# Designing a minibinder against a bacterial nucleotidyltransferase

The target is a bacterial nucleotidyltransferase, or possibly one domain of it. The binding site spans helices, a short strand and neighboring loops, mixing aromatic and aliphatic side chains with charged ones.

Target sequence: MPPSIPEFDHNSVLPPHTGDPAQGSTEMSPYRCTTVELCQRFGTSPERRAILRKYLEFRRRLREAGISNGFQWLDGSFVEDIEAQENRPPKDLDLVTFFWGYDLDQVAQAKIAFPAFGGRKIAKKDYFLDHFSVDADVHPLITIEFTRYYGLLFSHNREGVWKGMLRIDLHTESDDVVALDSLAK

The starting binder, 65 residues long, meets this site with its opening loop, its first two helices and the loops that follow them.

Starting binder: RDRRPFFDLKDFKDIVESNNIPDNPEILRRIIDQVTDFFLDGGDSEDDPELLEFIDFLKKLLRSR

This is the structural model for those sequences.
């Protein structure tokens, strides 16, 4: 069975797709994976594992704040072989949380309970995340435009190389526990 | 990533204004929150007077309900 996360291509990035997208039998970015698979593939250095522990803590805090319906896109140098490209570890993880199914009071209470969810600077400082969120219930056209924006923004690295990214569902607490344990060695 | 080559405030305003967004306080509040989260909180547009005017317009529209 092929891995959910494809191998890096010759540019040391995830490929934007595998095979021929026109044939309908290929995988296309964002690649669906679990946090266990993420940590197994990208937890290859102390610096990377530190970011992954904070990412898993962010997911736990988000769940505890009541937000579990949605998914996340993971992007940036963290999901590249940046060590091979630039001889340095990644400093952070680029993250977009898409969520839905909550009324305004629920969202407001979640941001009070977990300030990093609504505060990009707090997420960066405390969790090493460049985090953005999209409330998919805002309005269909606005949701489509933000999805288009992040899809385009995350499809290229800073060098303009066409690349892929990852997708992980929010409601996978058991995976997150296993993933965190795997980072402890 | 702060770069937005294909999505700016003008496009967002056009979407909101031209699609006759329902006169529903919940939708208006969600729009205000999404605009604030995307454009203000840690973004390059934090001091953009046009953005602040648009947010103020939405808040006044919400209050007129």
């Amino acid at each position: 069975m092929p891995p959910s996360i494809p191998e890096f291509d010759h540019n040391s990035v995830l490929p934007p797709h595998t095979g021929d997208p026109a044939q309908g039998s290929t995988e296309m970015s964002p690649y669906r994976c679990t946090t266990v698979e993420l940590c197994q593939r990208f937890g290859t250095s102390p610096e990377r594992r530190a970011i992954l522990r904070k990412y898993l803590e962010f997911r736990r805090r988000l769940r505890e704040a009541g937000i579990s319906n949605g998914f996340q896109w993971l992007d940036g140098s963290f999901v590249e072989d940046i060590e091979a490209q630039e001889n340095r570890p990644p400093k952070d993880l680029d993250l977009v949380t898409f969520f839905w199914g909550y009324d305004l009071d629920q969202v407001a209470q979640a941001k009070i309970a977990f300030p990093a969810f609504g505060g990009r600077k707090i997420a960066k400082k405390d969790y090493f995340l460049d985090h953005f969120s999209v409330d998919a219930d805002v309005h269909p056209l606005i949701t489509i435009e933000f999805t288009r924006y992040y899809g385009l923004l995350f499809s290229h690295n800073r060098e303009g190389v066409w690349k892929g990214m990852l997708r992980i569902d929010l409601h996978t607490e058991s995976d997150d526990v296993v993933a965190l344990d795997s980072l402890a060695k | 990533r702060d770069r937005r080559p294909f999505f700016d405030l003008k496009d967002f305003k056009d979407i909101v204004e031209s699609n006759n967004i329902p006169d529903n306080p919940e939708i208006l509040r969600r729009i205000i929150d999404q605009v604030t989260d995307f454009f203000l909180d840690g973004g390059d547009s934090e001091d953009d007077p046009e953005l602040l005017e648009f947010i103020d317009f939405l808040k006044k529209l919400l209050r007129s309900r």

All structures and binding outcomes here are computed, and none has been measured.

## Trial 1: Arginine 1 to lysine, glutamate 46 to valine

Carrying arginine 1 to lysine and glutamate 46 to valine, the binder is predicted to bind about as well as the starting design. Both loop positions lack steady target contact before and after, which probably explains the tie. Neither change is kept.

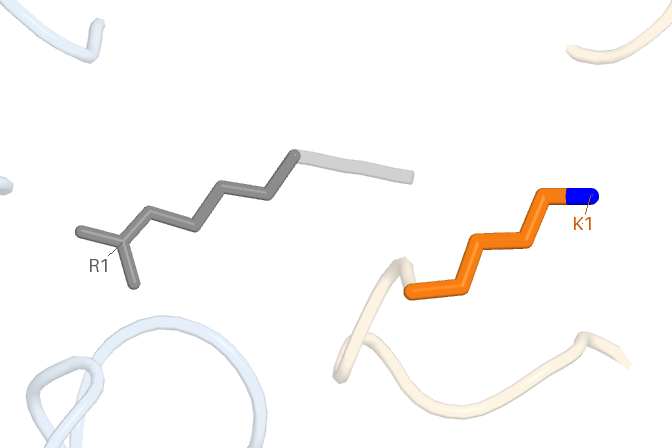
Arginine 1 to lysine, with the old binder overlaid on the new pose, the old side chain gray and the new one orange; target residues, blue in other close-ups, are too distant to appear. Here and below, any dashes link polar atoms that lie close in one sampled model; the text goes by what most predictions agree on, which may be fewer bonds.

## Trial 2: Isoleucine 21 to leucine

Changing isoleucine 21 to leucine is predicted to make a better binder. In the loop between the helices, isoleucine rests against target His139. Leucine keeps that contact and reaches Ile142, while binder Ile27 also meets His139. Branching farther from the backbone seems to fit this patch better. The change is carried forward.

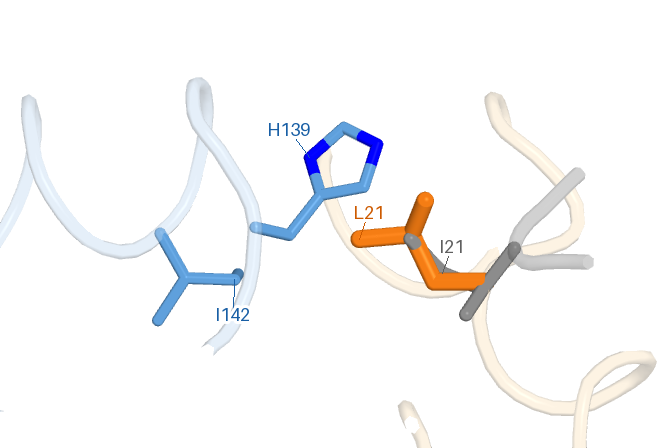
Isoleucine 21 to leucine, beside target His139 and Ile142.

## Trial 3: Phenylalanine 7 to tyrosine

The phenylalanine 7 to tyrosine variant is predicted to bind far more weakly than the best design so far. This loop phenylalanine lies against target Phe146 and Tyr149, whereas the variant cannot be placed reliably. The added hydroxyl may be crowded or buried without a partner. Phenylalanine stays.

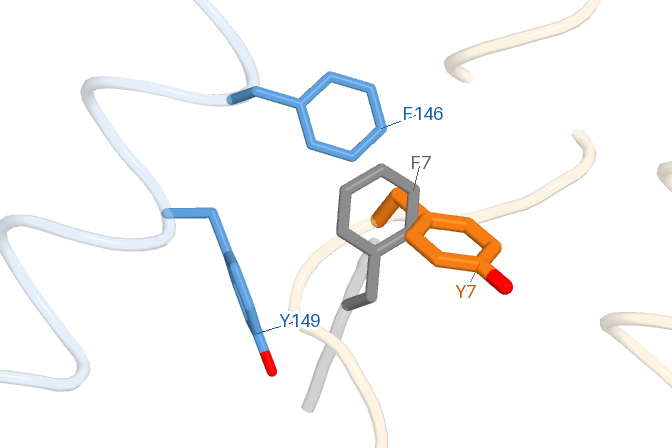
Phenylalanine 7 to tyrosine, overlaid on the earlier pose, with target Phe146 and Tyr149.

## Trial 4: Aspartate 2 to arginine, aspartate 11 to asparagine

Changing aspartate 2 to arginine and aspartate 11 to asparagine loosens the predicted hold. Binder Asp2, in the opening loop, forms a salt bridge with target Arg158, and Asp11, in the first helix, forms one with Arg148. The new arginine finds no steady partner, and the asparagine only grazes target Glu145. Either lost bridge could contribute, and both changes are dropped.

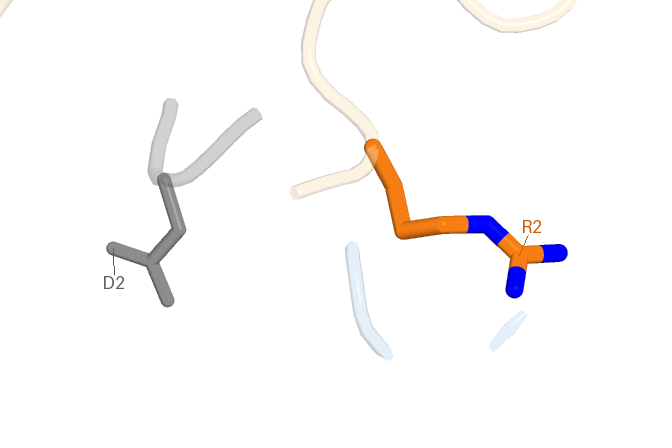
Aspartate 2 to arginine, with the old binder overlaid on the new pose and no target residue in range.

## Trial 5: Phenylalanine 7 to leucine

With phenylalanine 7 changed to leucine, the modelled interaction is weaker than that of the best design so far. Leucine still touches target Phe146 and Tyr149, but binder Leu21 loses target Ile142 and binder Ile27 loses His139. A smaller, nonaromatic side chain may seat the binder less well. Phenylalanine is retained.

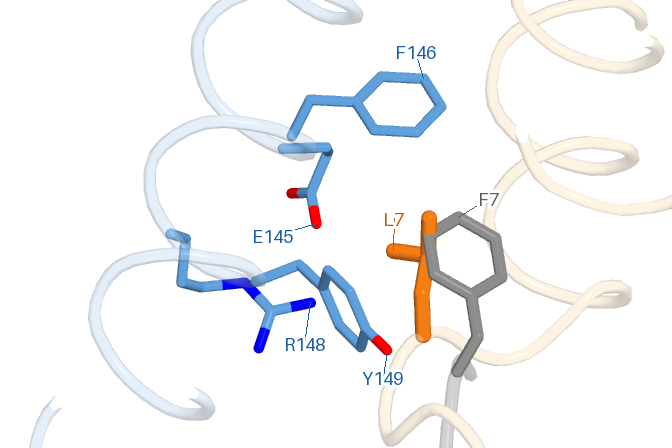
Phenylalanine 7 to leucine, among target Glu145, Phe146, Arg148 and Tyr149.

## Trial 6: Arginine 1 to aspartate

Changing arginine 1 to aspartate is expected to leave a poorer binder. Arginine has no steady contact. Aspartate hydrogen-bonds to target Ser77 but sits close to Asp92 and Asp94, where repulsion plausibly outweighs that gain. The change is discarded.

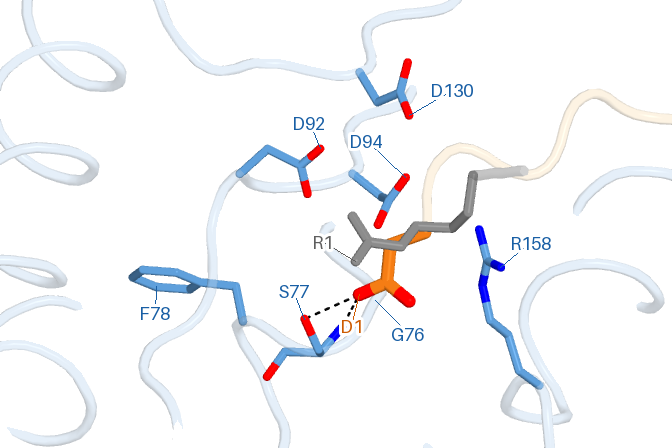
Arginine 1 to aspartate, near target Ser77, Asp92 and Asp94.

## Trial 7: Arginine 3 to proline, phenylalanine 38 to asparagine

The variant with arginine 3 to proline and phenylalanine 38 to asparagine has stronger predicted binding than the best design so far. Loop position 3 makes no steady contact either way. In the second helix, Phe38 lies among target Phe132, Phe146, Tyr149 and Tyr150. Asparagine instead hydrogen-bonds to Tyr150 and the Ser133 backbone, while binder Phe39 comes into contact with target Phe146 and Tyr149.

The binder may thus gain polar bonds while still covering the aromatic patch, although proline could also help by stiffening the loop. Credit cannot be divided, and both changes are carried forward.

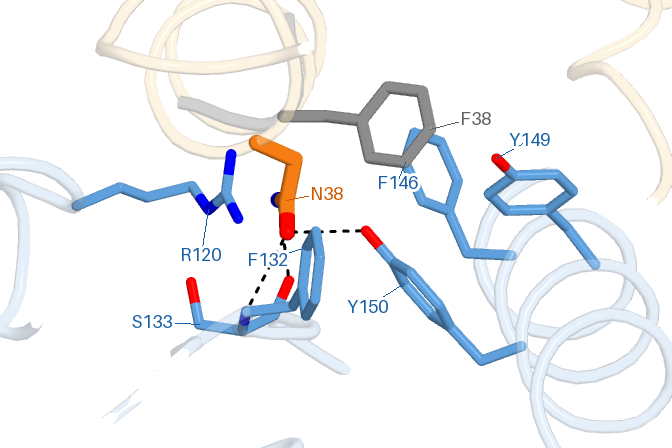
Phenylalanine 38 to asparagine, with target Phe132, Ser133, Phe146, Tyr149 and Tyr150.

## Trial 8: Arginine 30 to isoleucine

Changing arginine 30 to isoleucine greatly loosens the predicted hold. From the second helix, arginine forms a salt bridge with target Asp135, hydrogen-bonds to the Tyr102 backbone and lies along Leu104, Asp137 and Val138. The variant has no dependable pose, probably because isoleucine lacks the reach, charge and hydrogen-bond donors. Arginine stays.

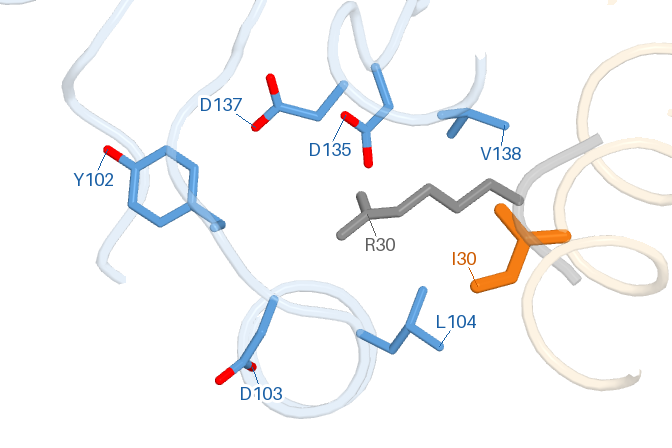
Arginine 30 to isoleucine, with target Tyr102, Leu104, Asp135, Asp137 and Val138.

## Trial 9: Asparagine 38 to aspartate, phenylalanine 39 to valine

Carrying asparagine 38 to aspartate and phenylalanine 39 to valine, the binder is predicted to interact far more weakly, and its position becomes uncertain. Aspartate lacks the amide donor available for bonding to target Ser133 or Tyr150, and valine offers less surface to Phe146 and Tyr149. Either could be responsible. Neither is kept.

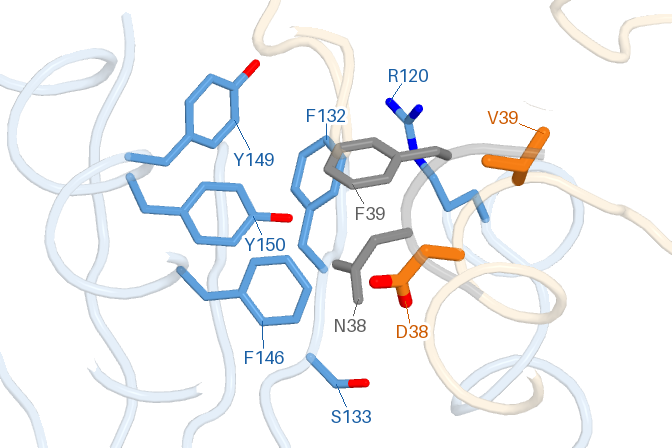
Asparagine 38 to aspartate and phenylalanine 39 to valine, near target Ser133, Phe146, Tyr149 and Tyr150.

## Trial 10: Arginine 4 to aspartate

Against the best design so far, arginine 4 to aspartate is predicted to give a poorer binder. This loop arginine has no steady contact at this stage, and aspartate merely brushes target Tyr149 and Leu153. The contacts do not explain the loss. Arginine is retained.

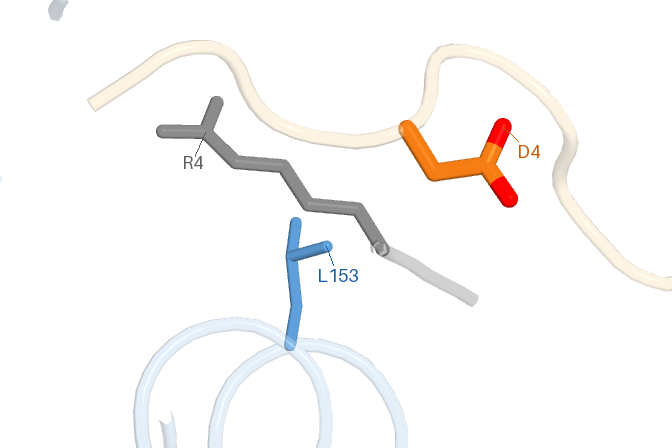
Arginine 4 to aspartate, with the old binder overlaid on the new pose, near target Leu153.

## Trial 11: Phenylalanine 7 to tryptophan, glutamine 34 to serine

The variant with phenylalanine 7 to tryptophan and glutamine 34 to serine shows weaker computed binding. Tryptophan keeps target Tyr149 but loses Phe146. In the second helix, Gln34 hydrogen-bonds to the backbone of target Ser133 and Asp135 and touches Val134 and Phe146; serine retains only Phe146. Both changes give up nonpolar contact, so either may be at fault, and both are dropped.

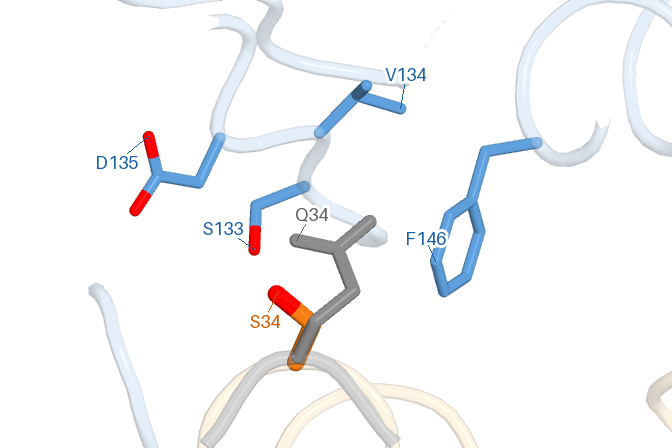
Glutamine 34 to serine, with target Ser133, Val134, Asp135 and Phe146.

## Trial 12: Glycine 42 to arginine, glutamate 46 to arginine

Changing glycine 42 to arginine and glutamate 46 to arginine weakens the predicted grip. In this loop, Gly42 skims target Arg120 and Lys121, and Glu46 now forms a salt bridge with Lys121. Neither arginine makes steady contact, and binder Asp41 loses its hydrogen bond to the target's Arg120 backbone. Positive charge beside a basic patch, or the loss of glycine's flexibility, may be the cause. Neither change is kept.

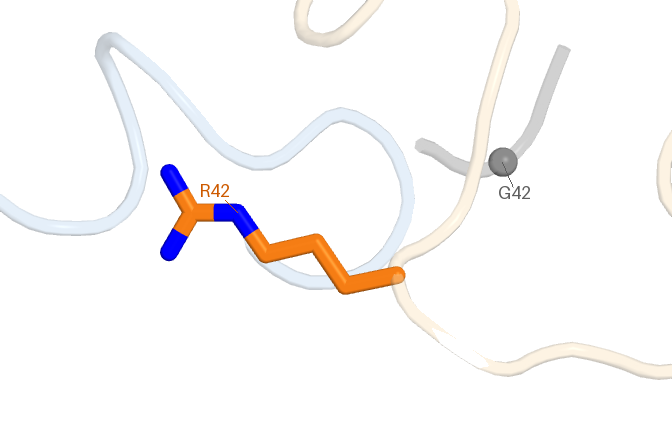
Glycine 42 to arginine, with the old binder overlaid on the new pose and no target residue near enough to draw.

## Trial 13: Glutamine 34 to isoleucine

With glutamine 34 changed to isoleucine, the modelled interaction is stronger than that of the best design so far. Isoleucine gives up the hydrogen bonds to the target backbone, keeps Val134 and Phe146, and adds Val138. Binder Asn38 also meets target Phe146. Filling this hydrophobic hollow appears to be worth more than those bonds, which serine also loses but without supplying the bulk. The change is carried forward.

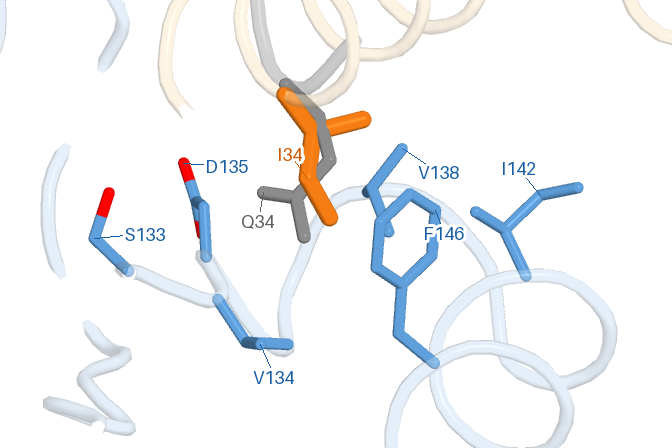
Glutamine 34 to isoleucine, among target Ser133, Val134, Asp135, Val138 and Phe146.

## Trial 14: Phenylalanine 7 to leucine

In this newer background, phenylalanine 7 to leucine is predicted to make a poorer binder. Leucine loses target Phe146 and only grazes Glu145 and Tyr149, while binder Ile34 loses target Val138. The ring again seems to fit better, and it stays.

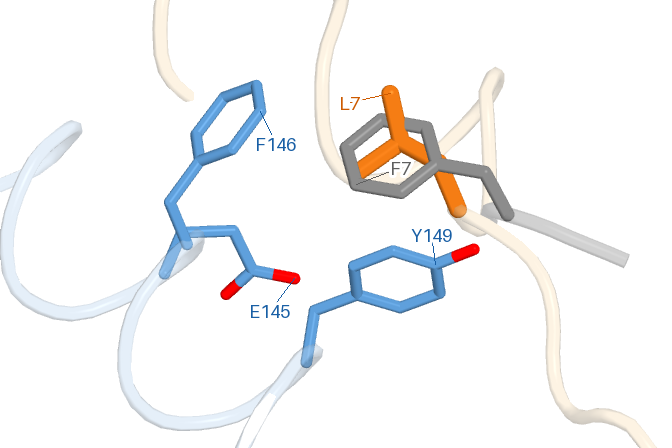
Phenylalanine 7 to leucine, beside target Glu145, Phe146 and Tyr149.

## Trial 15: Aspartate 2 to proline

The aspartate 2 to proline variant is predicted to bind on par with the best design so far. Proline gives up the salt bridge to target Arg158 but rests against Arg158 and Glu159. That bridge therefore seems replaceable. The change is not adopted.

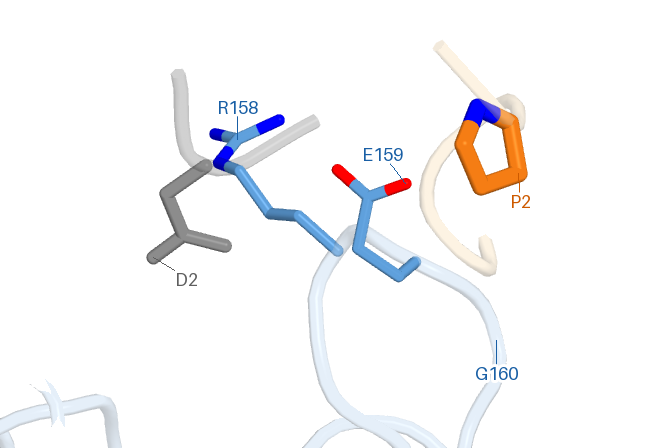
Aspartate 2 to proline, with target Arg158, Glu159 and Gly160.

## Trial 16: Aspartate 11 to proline

Changing aspartate 11 to proline loosens the predicted hold. Proline touches target Glu145 without aspartate's repulsion, but loses the salt bridge to Arg148. Binder Asn19 and Leu21 also lose target Leu141 and Ile142, respectively. Proline may disturb the helix, though the missing bridge, shared with the asparagine variant, could account for both results. Aspartate stays.

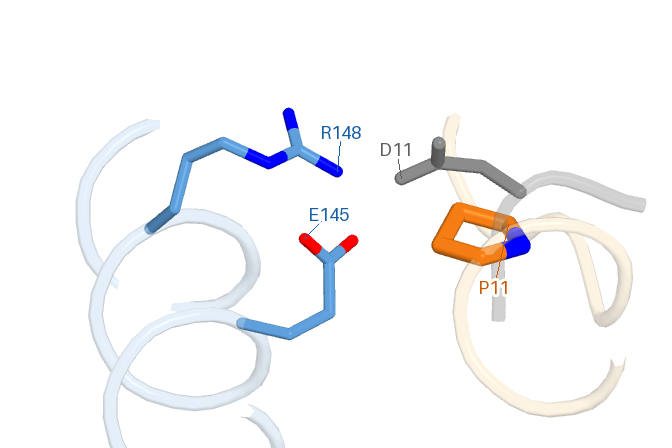
Aspartate 11 to proline, near target Glu145 and Arg148.

## The final design

The best design comes from trial 13 and combines arginine 3 to proline, isoleucine 21 to leucine, glutamine 34 to isoleucine and phenylalanine 38 to asparagine. It is predicted to bind far better than the starting design, with a confidently modelled interface.

Final binder: RDPRPFFDLKDFKDIVESNNLPDNPEILRRIIDIVTDNFLDGGDSEDDPELLEFIDFLKKLLRSR

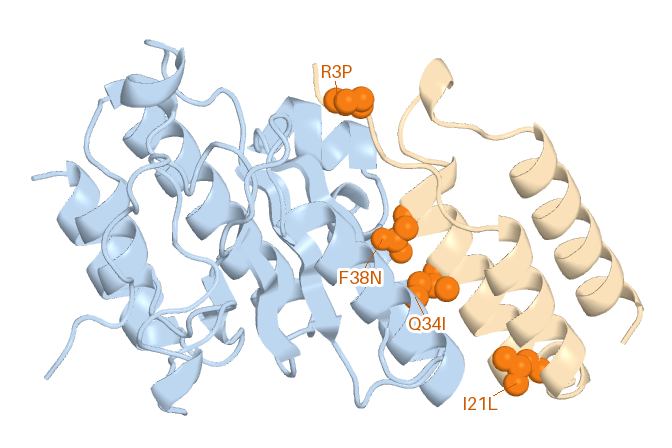
The final complex, with the target pale blue, the binder pale orange and the changed side chains as orange spheres.

## What this target wants from a binder

The predictions favor a closely fitted hydrophobic center. Binder Phe7 and Phe39 cover target Phe146 and Tyr149, binder Leu21 meets His139 and Ile142, and binder Ile34 fills the space by Val134, Val138 and Phe146. Shape appears to matter as much as hydrophobicity.

Around this center, they favor well-placed polar groups: binder Arg30 reaching target Asp135 and the Tyr102 backbone, and probably binder Asp11 facing Arg148. Binder Asn38 suits the target's Ser133 backbone and Tyr150, although neither it nor Phe39 is tested alone.

They disfavor tyrosine or leucine at binder position 7, isoleucine at 30, proline at 11 and aspartate at 1 or 4. They also disfavor aspartate 38 with valine 39, tryptophan 7 with serine 34, arginine 2 with asparagine 11, and paired arginines at 42 and 46 near the target's basic patch.